# Editing an antibody Fv against a lipocalin-like protein

One lysine stands out on our target, a lipocalin-like domain-containing protein from Flavobacterium branchiophilum. It projects from a strand and meets both chains of the starting antibody Fv, using its charged tip for polar bonds while lying against an aromatic ring. All structures here are predictions, and every verdict on binding is computed from them rather than measured.

Target: MTFKNLFLIGLGMLFFSCTPSKPIEEAKINGYWEIQNVVLPDGSEKGYKVNESIDYFEIKNHKGFRKKVHPQLDGSYLVSDDFEDVKVIQQSGKSYLVYPKTKDTVKEEILQASEHFLVLKDAKGFEYQYNRQEPYSKK

Starting design: VH: EVKLLESGGGLVQPGGSLKLSCAASGFTFSDSSMNWVRQAPGKGLEWIGEIDPSGTTINYTPSLKDKFIISRDNAKNTLYLQMIKVRSEDTALYYCVREEQEYSTFDSWGQGTLVTVSA VL: QAVVTQESALTTSPGETVTLTCRSSTGAVAMGHFANWVQEKPDHLFTGLIGGTSNRVPGVPARFSGSLIGDKAALTITGAQTEDEAIYFCALEGMSDTVFGGGTKLTVL

The predicted pose of the binder on its target:
């Protein structure tokens, strides 16, 4: 397998360039996420320092919630009562986070959900880039 | 205009099997979650289950699990309900229901297909 | 699985405001649940009214609204009309199942 791939890389790249984007793996959305960067619609970027709150997702069977949690010095999270119910939907081959109970629902396209990265794009074209945080105790 | 048309109902003997179909039109079927709901004579509504747009996530009312198999064919815009070893309690109108996903509304209902399990 | 409870019957008059409620046996209708309201008219004519707890289906009259009141989902008809006489079902949509209530027969006299 390995030695055959060395000679076919150039030709194989032509074939692989035609593959569609991978489907979003919903389970990868779950857990704790810290905002790192925002890409504005004009392509400019604004970086973020380690901030005071972390987003926590818990989703099963396309339904769940998103909460703000606040890391503490002892390694725990202070959990706020603020939450938003969320759904994961697919439309025209794209995956979205939607918030059905929120008036003027923010619809966020899920551009990436992986072991370390979550990338969401809102309807105004702002792209929010998150890094996964290691879980602390849920309090 | 959204249209949902159930078919495949009729008389069936206890212990028999029956497969219901729901033909969908007027929307992008492959983008929608679909549900089966039934109403026995003189009774209220009972949710049977749901299937997501891709057909990979299927949920059932727990007491009805293993009695029904929900499936879909997105190339044919068709939702299915396979009924297994039917009993007299399964006599009902069976409805195909679309869930609009952004706002979680059961916005479109078919007219129902009647299944009668003969005694 | 939860049992979903609705008033069995309510009576109102044209022009009055009436509120139907929807309660879960497992506690508050809150985090991770979406309430749906469906109207049944003769003969088995079902019309979706409200989903996502508060979102009106397009074309449904503005007098219908959905909300949470305390631990319950609620359907409010502001200025009821004679054509609103029907059976109203709620459904509580959770992460892995949906449960319908028994329905409320609304009479408008």
């Amino acid at each position: 397998m390995t030695f055959k791939n060395l000679f076919l890389i150039g030709l194989g790249m032509l074939f692989f360039s035609c593959t569609p984007s991978k489907p979003i793996e919903e389970a990868k959305i779950n857990g704790y996420w810290e905002i790192q960067n925002v890409v504005l619609p004009d392509g400019s970027e604004k970086g973020y320092k380690v901030n005071e709150s972390i987003d926590y997702f818990e989703i099963k069977n396309h339904k769940g919630f998103r909460k703000k949690v606040h890391p503490q010095l002892d390694g725990s999270y202070l959990v706020s009562d603020d939450f938003e119910d969320v759904k994961v939907i697919q439309q025209s081959g794209k995956s979205y986070l939607v918030y059905p109970k929120t008036k003027d629902t923010v619809k966020e396209e899920i551009l990436q959900a992986s072991e370390h990265f979550l990338v969401l794009k809102d309807a105004k074209g702002f792209e929010y880039q998150y890094n996964r945080q290691e879980p602390y105790s849920k309090k | 205009e959204v249209k949902l048309l159930e078919s495949g109902g009729g008389l069936v003997q206890p212990g028999g099997s029956l497969k219901l179909s729901c033909a969908a039109s007027g929307f992008t079927f492959s983008d929608s979650s679909m549900n089966w709901v039934r109403q026995a004579p003189g009774k209220g509504l009972e949710w049977i289950g749901e299937i997501d747009p891709s057909g990979t996530t299927i949920n059932y009312t727990p007491s009805l699990k293993d009695k029904f198999i929900i499936s879909r064919d997105n190339a044919k815009n068709t939702l299915y309900l396979q009924m297994i070893k039917v009993r007299s309690e399964d006599t009902a109108l069976y409805y195909c229901v679309r869930e609009e996903q952004e706002y979680s509304t059961f916005d479109s209902w078919g007219q129902g297909t009647l299944v009668t399990v003969s005694a | 699985q939860a049992v979903v409870t609705q008033e069995s019957a309510l009576t109102t008059s044209p022009g009055e405001t009436v509120t139907l409620t929807c309660r879960s046996s497992t506690g508050a209708v809150a985090m991770g649940h979406f309430a749906n309201w469906v109207q049944e008219k003769p003969d088995h004519l079902f019309t979706g009214l409200i989903g996502g707890t508060s979102n009106r289906v397009p074309g449904v009259p503005a007098r219908f609204s959905g909300s949470l009141i305390g631990d319950k989902a609620a359907l409010t008809i502001t200025g009821a009309q004679t054509e609103d006489e029907a059976i109203y079902f709620c459904a509580l949509e959770g992460m892995s199942d949906t449960v319908f209530g028994g329905g409320t027969k609304l009479t408008v006299l």

Numbering runs sequentially along each chain, without an antibody scheme. The lysine is target K87, held by heavy E99, heavy S104 and light F34. Elsewhere, target K63 pairs with heavy E50 and light E93, and target K107 with heavy E102. Each variant is built on the best design so far, the incumbent.

## Light A30→I

Against the target, this variant is predicted to perform worse than the incumbent. In CDR-L1, A30 hydrogen-bonds through its backbone to target K101. Isoleucine could in principle keep that bond, but the variant has no reliable placement, so the cause is unclear.

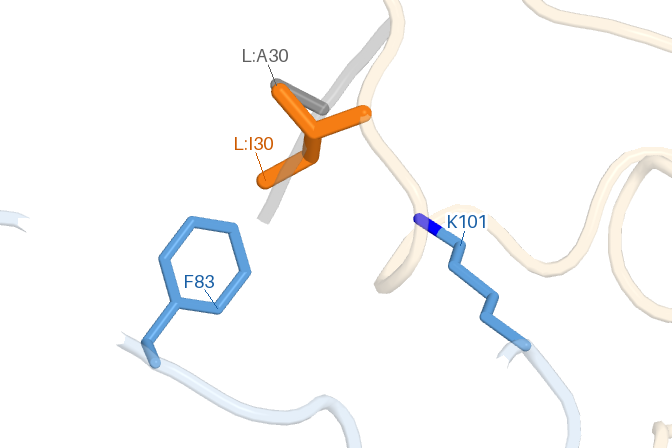
Light A30→I overlaid on the earlier pose near target F83 and K101, with the old side chain gray, the new one orange and target residues blue. Throughout, dashed lines are the polar contacts of just the one model drawn; only those that persist from model to model count as bonds in the text.

## Heavy D31→Y + heavy Q101→M + light F34→Y

These edits give a poorer predicted binder than the incumbent. Beforehand, heavy D31 meets target Q91 and S92, heavy Q101 rests on target I89, and light F34 lies among target D85, K87, P100 and K101. Afterwards the pose is uncertain, and no single edit can be blamed.

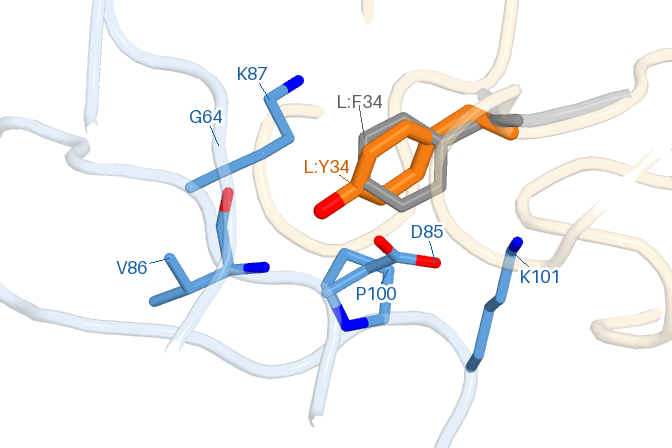
Light F34→Y overlaid on the earlier pose near target D85, K87, P100 and K101.

## Heavy S54→D

The thing to know about this edit is that it weakens the predicted interaction. S54, in CDR-H2, has no consistent target contact, and the aspartate variant cannot be placed reliably. The contacts do not explain the loss.

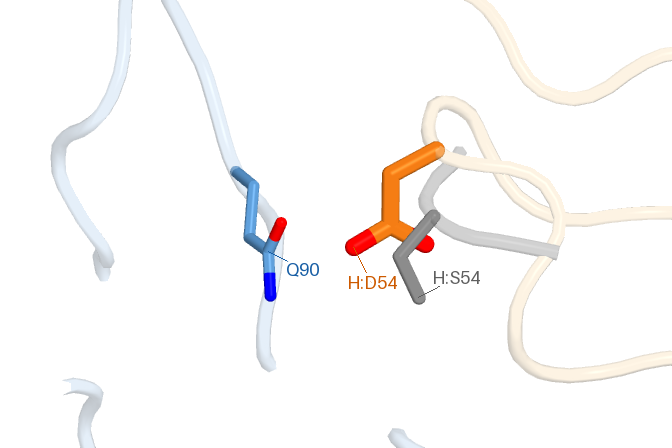
Heavy S54→D with target Q90.

## Heavy S104→N

This variant also performs worse than the incumbent in prediction. S104, in CDR-H3, hydrogen-bonds to target K87. Asparagine is polar too, but its larger amide may fit poorly where a hydroxyl serves. No dependable pose is available to check this.

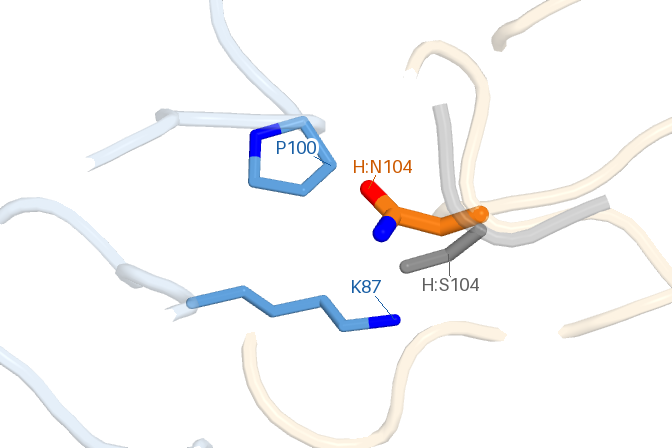
Heavy S104→N overlaid on the earlier pose near target K87 and P100.

## Heavy D31→G + heavy D52→E + heavy Y103→N

This combination is expected to bind less well than the incumbent. Glycine removes the side chain that meets target Q91 and S92, glutamate lengthens the acid bonded to target H62, and asparagine replaces a ring grazing target P100 and T105. The new contacts are unresolved, and the starting design stays.

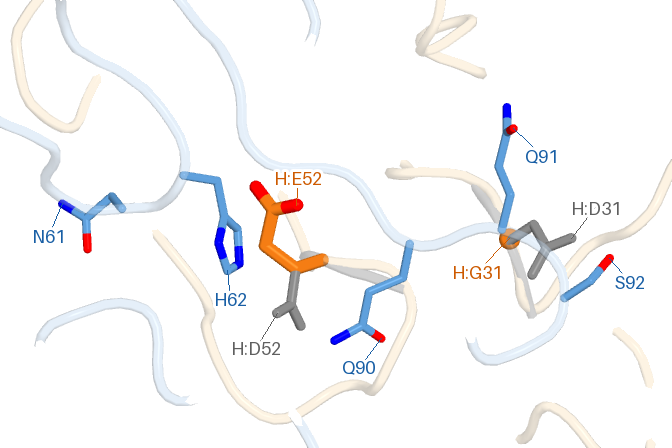
Heavy D52→E + heavy D31→G overlaid on the earlier pose near target N61, H62, Q91 and S92.

## Heavy N59→M

This edit greatly strengthens the predicted interaction. In CDR-H2, asparagine only brushes target N61, whereas methionine settles against it. A longer, flexible side chain plausibly closes a gap beside this target loop: even a polar residue offers surface for packing. The variant becomes the incumbent.

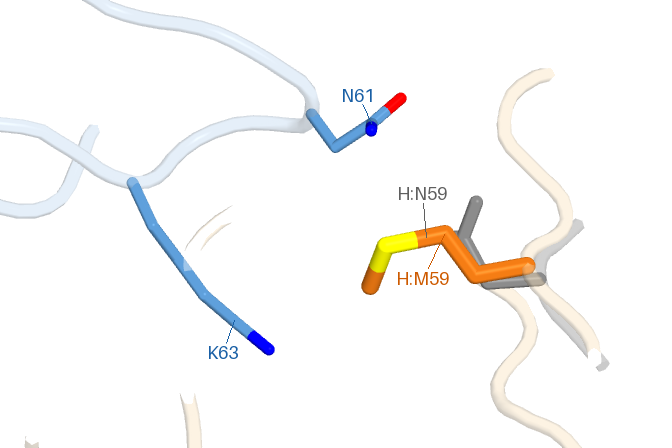
Heavy N59→M with target N61 and K63.

## Light A30→I + light H33→F + light S54→P

Against the target, this variant is predicted to outperform the incumbent. Light positions 30 and 33 keep their backbone bonds to target K101, and I30 adds hydrophobic contact with target F83. In CDR-L2, P54 lies against K101, which serine hardly reaches. Heavy Q101 also gains a backbone bond to target K87, and light M95 reaches target E58 and I59.

A30→I loses alone in the starting design, so its effect may depend on context. All three edits carry forward, with the credit undivided.

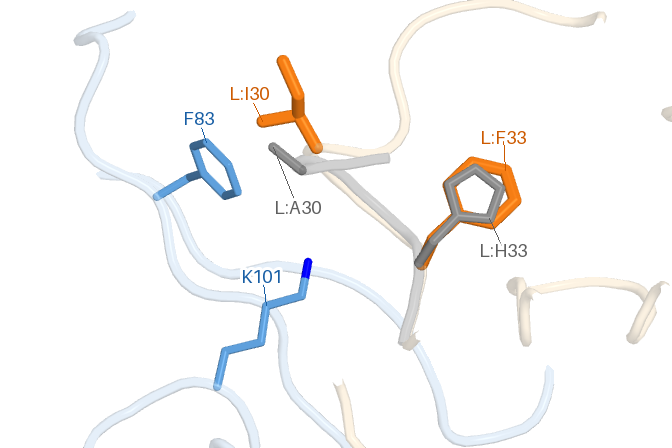
Light A30→I + light H33→F with target F83 and K101.

## Light F34→Y

Here the prediction is a poorer binder than the incumbent. Tyrosine keeps this CDR-L1 ring's contacts with target D85, K87, P100 and K101, and adds a hydrogen bond to the backbone of target V86. Meanwhile light M95 loses target E58 and I59. The new bond may not repay the cost of burying a hydroxyl or shifting neighbouring loops.

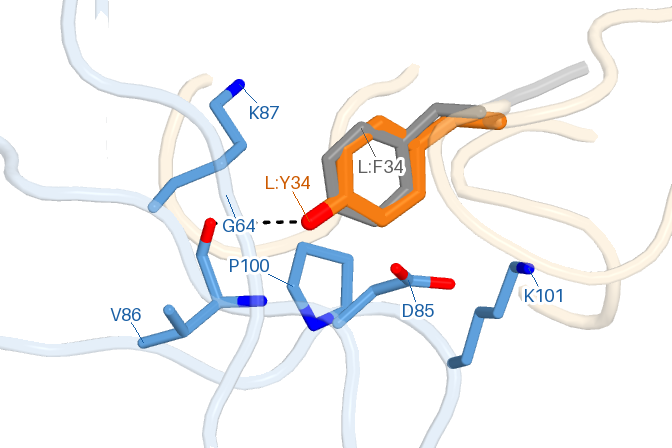
Light F34→Y with target D85, V86, K87, P100 and K101.

## Heavy M59→R + light M31→V + light F33→Y

Together these edits weaken the modelled interaction. Heavy R59 gives up packing against target N61 and brings positive charge near target K63. Light V31 keeps target F83 but lacks methionine's reach to F65 and K67, while light Y33 retains the backbone bond to target K101. Light M95 again loses target E58 and I59. Charge repulsion is a plausible contributor, though it is not isolated.

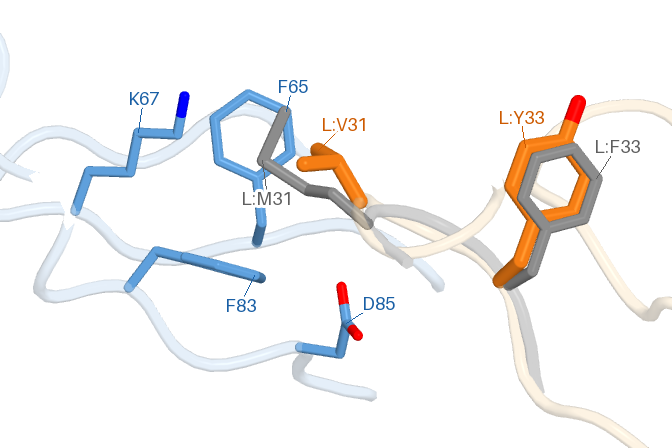
Light M31→V + light F33→Y with target F65, K67, F83 and D85.

## Heavy M59→N + light M31→T + light M95→V

This variant is predicted to perform far worse than the incumbent. It shortens the methionines at heavy 59 (against target N61), light 31 (against target F65, K67 and F83) and light 95 (along the target stretch from E58 to G64). No trustworthy pose remains. Undoing the helpful N59→M probably matters, but the other edits may too.

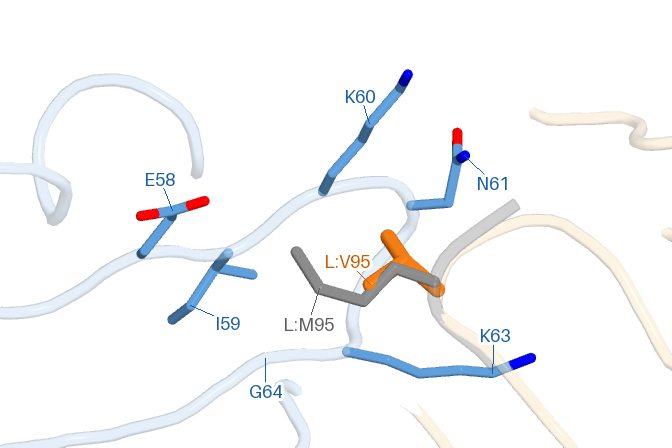
Light M95→V overlaid on the earlier pose near target E58, I59, K60, N61, K63 and G64.

## Heavy E102→G

The result is a far poorer predicted binder than the incumbent. E102, in CDR-H3, forms a salt bridge with target K107; glycine merely skims target V98, P100 and T105. Target K87 loses its bond to the heavy Q101 backbone, though it gains packing from heavy S104 and a salt bridge with light E93. The missing charge pair, perhaps with a looser loop, seems to outweigh these gains.

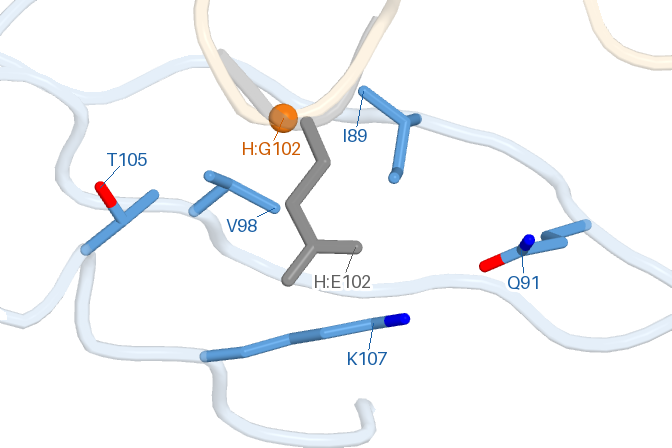
Heavy E102→G with target I89, Q91, V98, T105 and K107.

## Heavy Y103→K

The thing to know about this edit is that it strengthens the predicted interaction. Tyrosine leans on target T105, whereas lysine hydrogen-bonds to it. Next door, heavy E102 gains a bond to target Q91, while heavy S104 loses its packing against target P100. A flexible polar side chain may suit this loop better than a ring. Heavy K103 joins the incumbent.

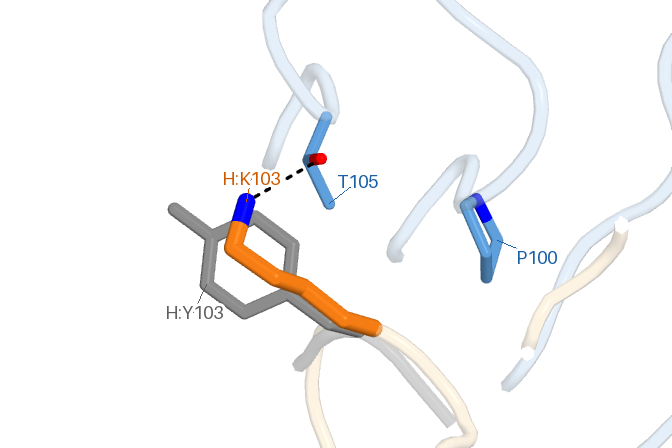
Heavy Y103→K with target P100 and T105.

## Light G94→V

In prediction, this variant fares far worse than the incumbent. G94, in CDR-L3, only grazes target K63, and valine makes a backbone bond to it. Other contacts appear at target V86, S92 and P100, but heavy Q101 loses its backbone bond to target K87 and light M95 leaves target I59. These exchanges do not explain so large a drop; valine may strain a conformation that glycine permits.

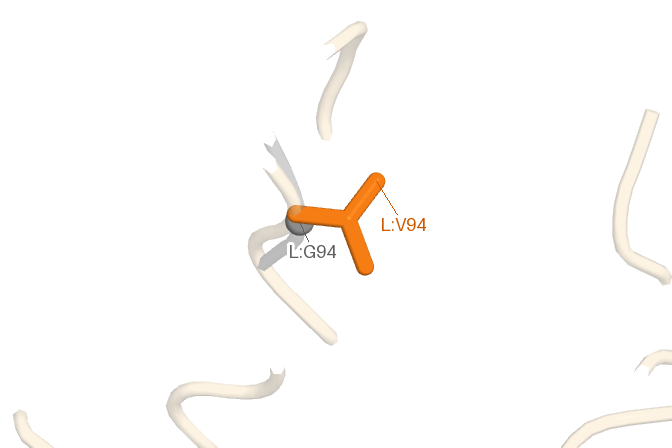
Light G94→V, with no target residue near enough to draw.

## Heavy E50→D + heavy E99→T + light S96→A

These edits are expected to make a far poorer binder than the incumbent. Heavy E50 and E99 form salt bridges with target K63 and K87 respectively, while light S96 makes only glancing contact with target K60 and N61. Shortening one acid and removing the other plausibly disrupts those pairs, but the pose is uncertain and the effects are inseparable.

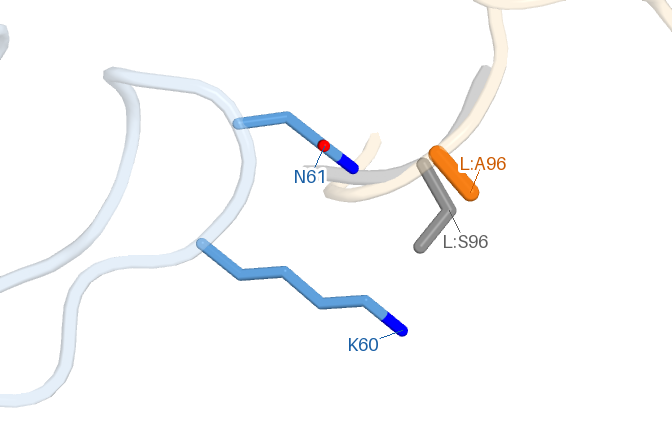
Light S96→A overlaid on the earlier pose near target K60 and N61.

## Heavy T105→E + light M31→G + light M95→P

This combination strengthens the predicted interaction. Heavy position 105 has no stable target contact before or after. Light G31 trades packing against target F65 and F83 for a backbone bond to target D85. Light P95 keeps target K60 and the backbone bond to N61, surrendering methionine's other contacts.

Nearby, the backbones of light V29 and G32 gain bonds to target K101 and G64 respectively, and heavy S104 regains target P100. Lost are the bonds from heavy K103 to target T105 and from light I30 to target K101, and the salt bridge from light E93 to target K63. CDR-L1 may now seat its backbone better, although no edit can be credited alone. All three are kept.

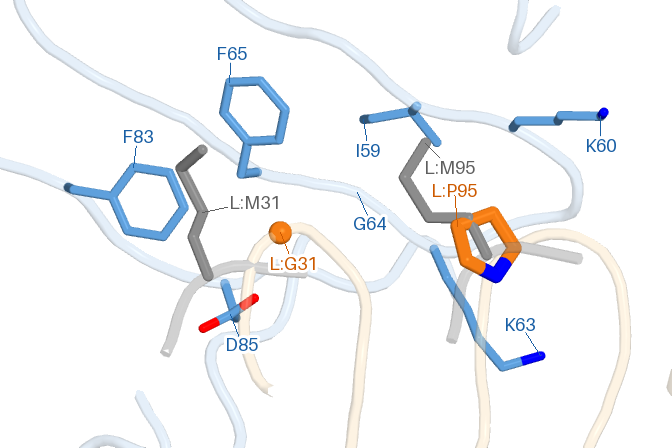
Light M95→P + light M31→G with target K60, K63, G64, F65, F83 and D85.

## The resulting design

That variant is the overall best, predicted to bind far better than the start. It carries heavy N59→M + Y103→K + T105→E and light A30→I + M31→G + H33→F + S54→P + M95→P.

Final design: VH: EVKLLESGGGLVQPGGSLKLSCAASGFTFSDSSMNWVRQAPGKGLEWIGEIDPSGTTIMYTPSLKDKFIISRDNAKNTLYLQMIKVRSEDTALYYCVREEQEKSEFDSWGQGTLVTVSA VL: QAVVTQESALTTSPGETVTLTCRSSTGAVIGGFFANWVQEKPDHLFTGLIGGTPNRVPGVPARFSGSLIGDKAALTITGAQTEDEAIYFCALEGPSDTVFGGGTKLTVL

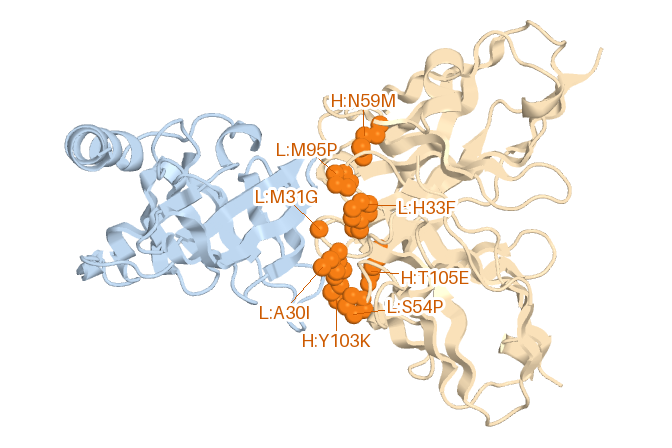
The whole final complex, with the target pale blue, the binder pale orange and side chains that differ from the start as orange spheres.

## What this target wants

The predictions favor glutamates facing the target's lysines: heavy E50 at K63, heavy E99 at K87 and heavy E102 at K107, the last supported by a single edit. They also favor methionine at heavy 59 against target N61, lysine over tyrosine at heavy 103, and a small hydroxyl at heavy 104.

On the light chain, they favor phenylalanine over tyrosine at 34 and glycine over valine at 94. Combined edits lend more tentative support to isoleucine at 30, prolines at 54 and 95, and a CDR-L1 backbone able to bond with target G64, D85 and K101.

The predictions argue against trimming the paired glutamates, placing aspartate at heavy 54 and, less certainly, bringing positive charge beside target K63. An added hydrogen bond does not by itself justify an edit, since predicted binding can fall even as a new bond forms.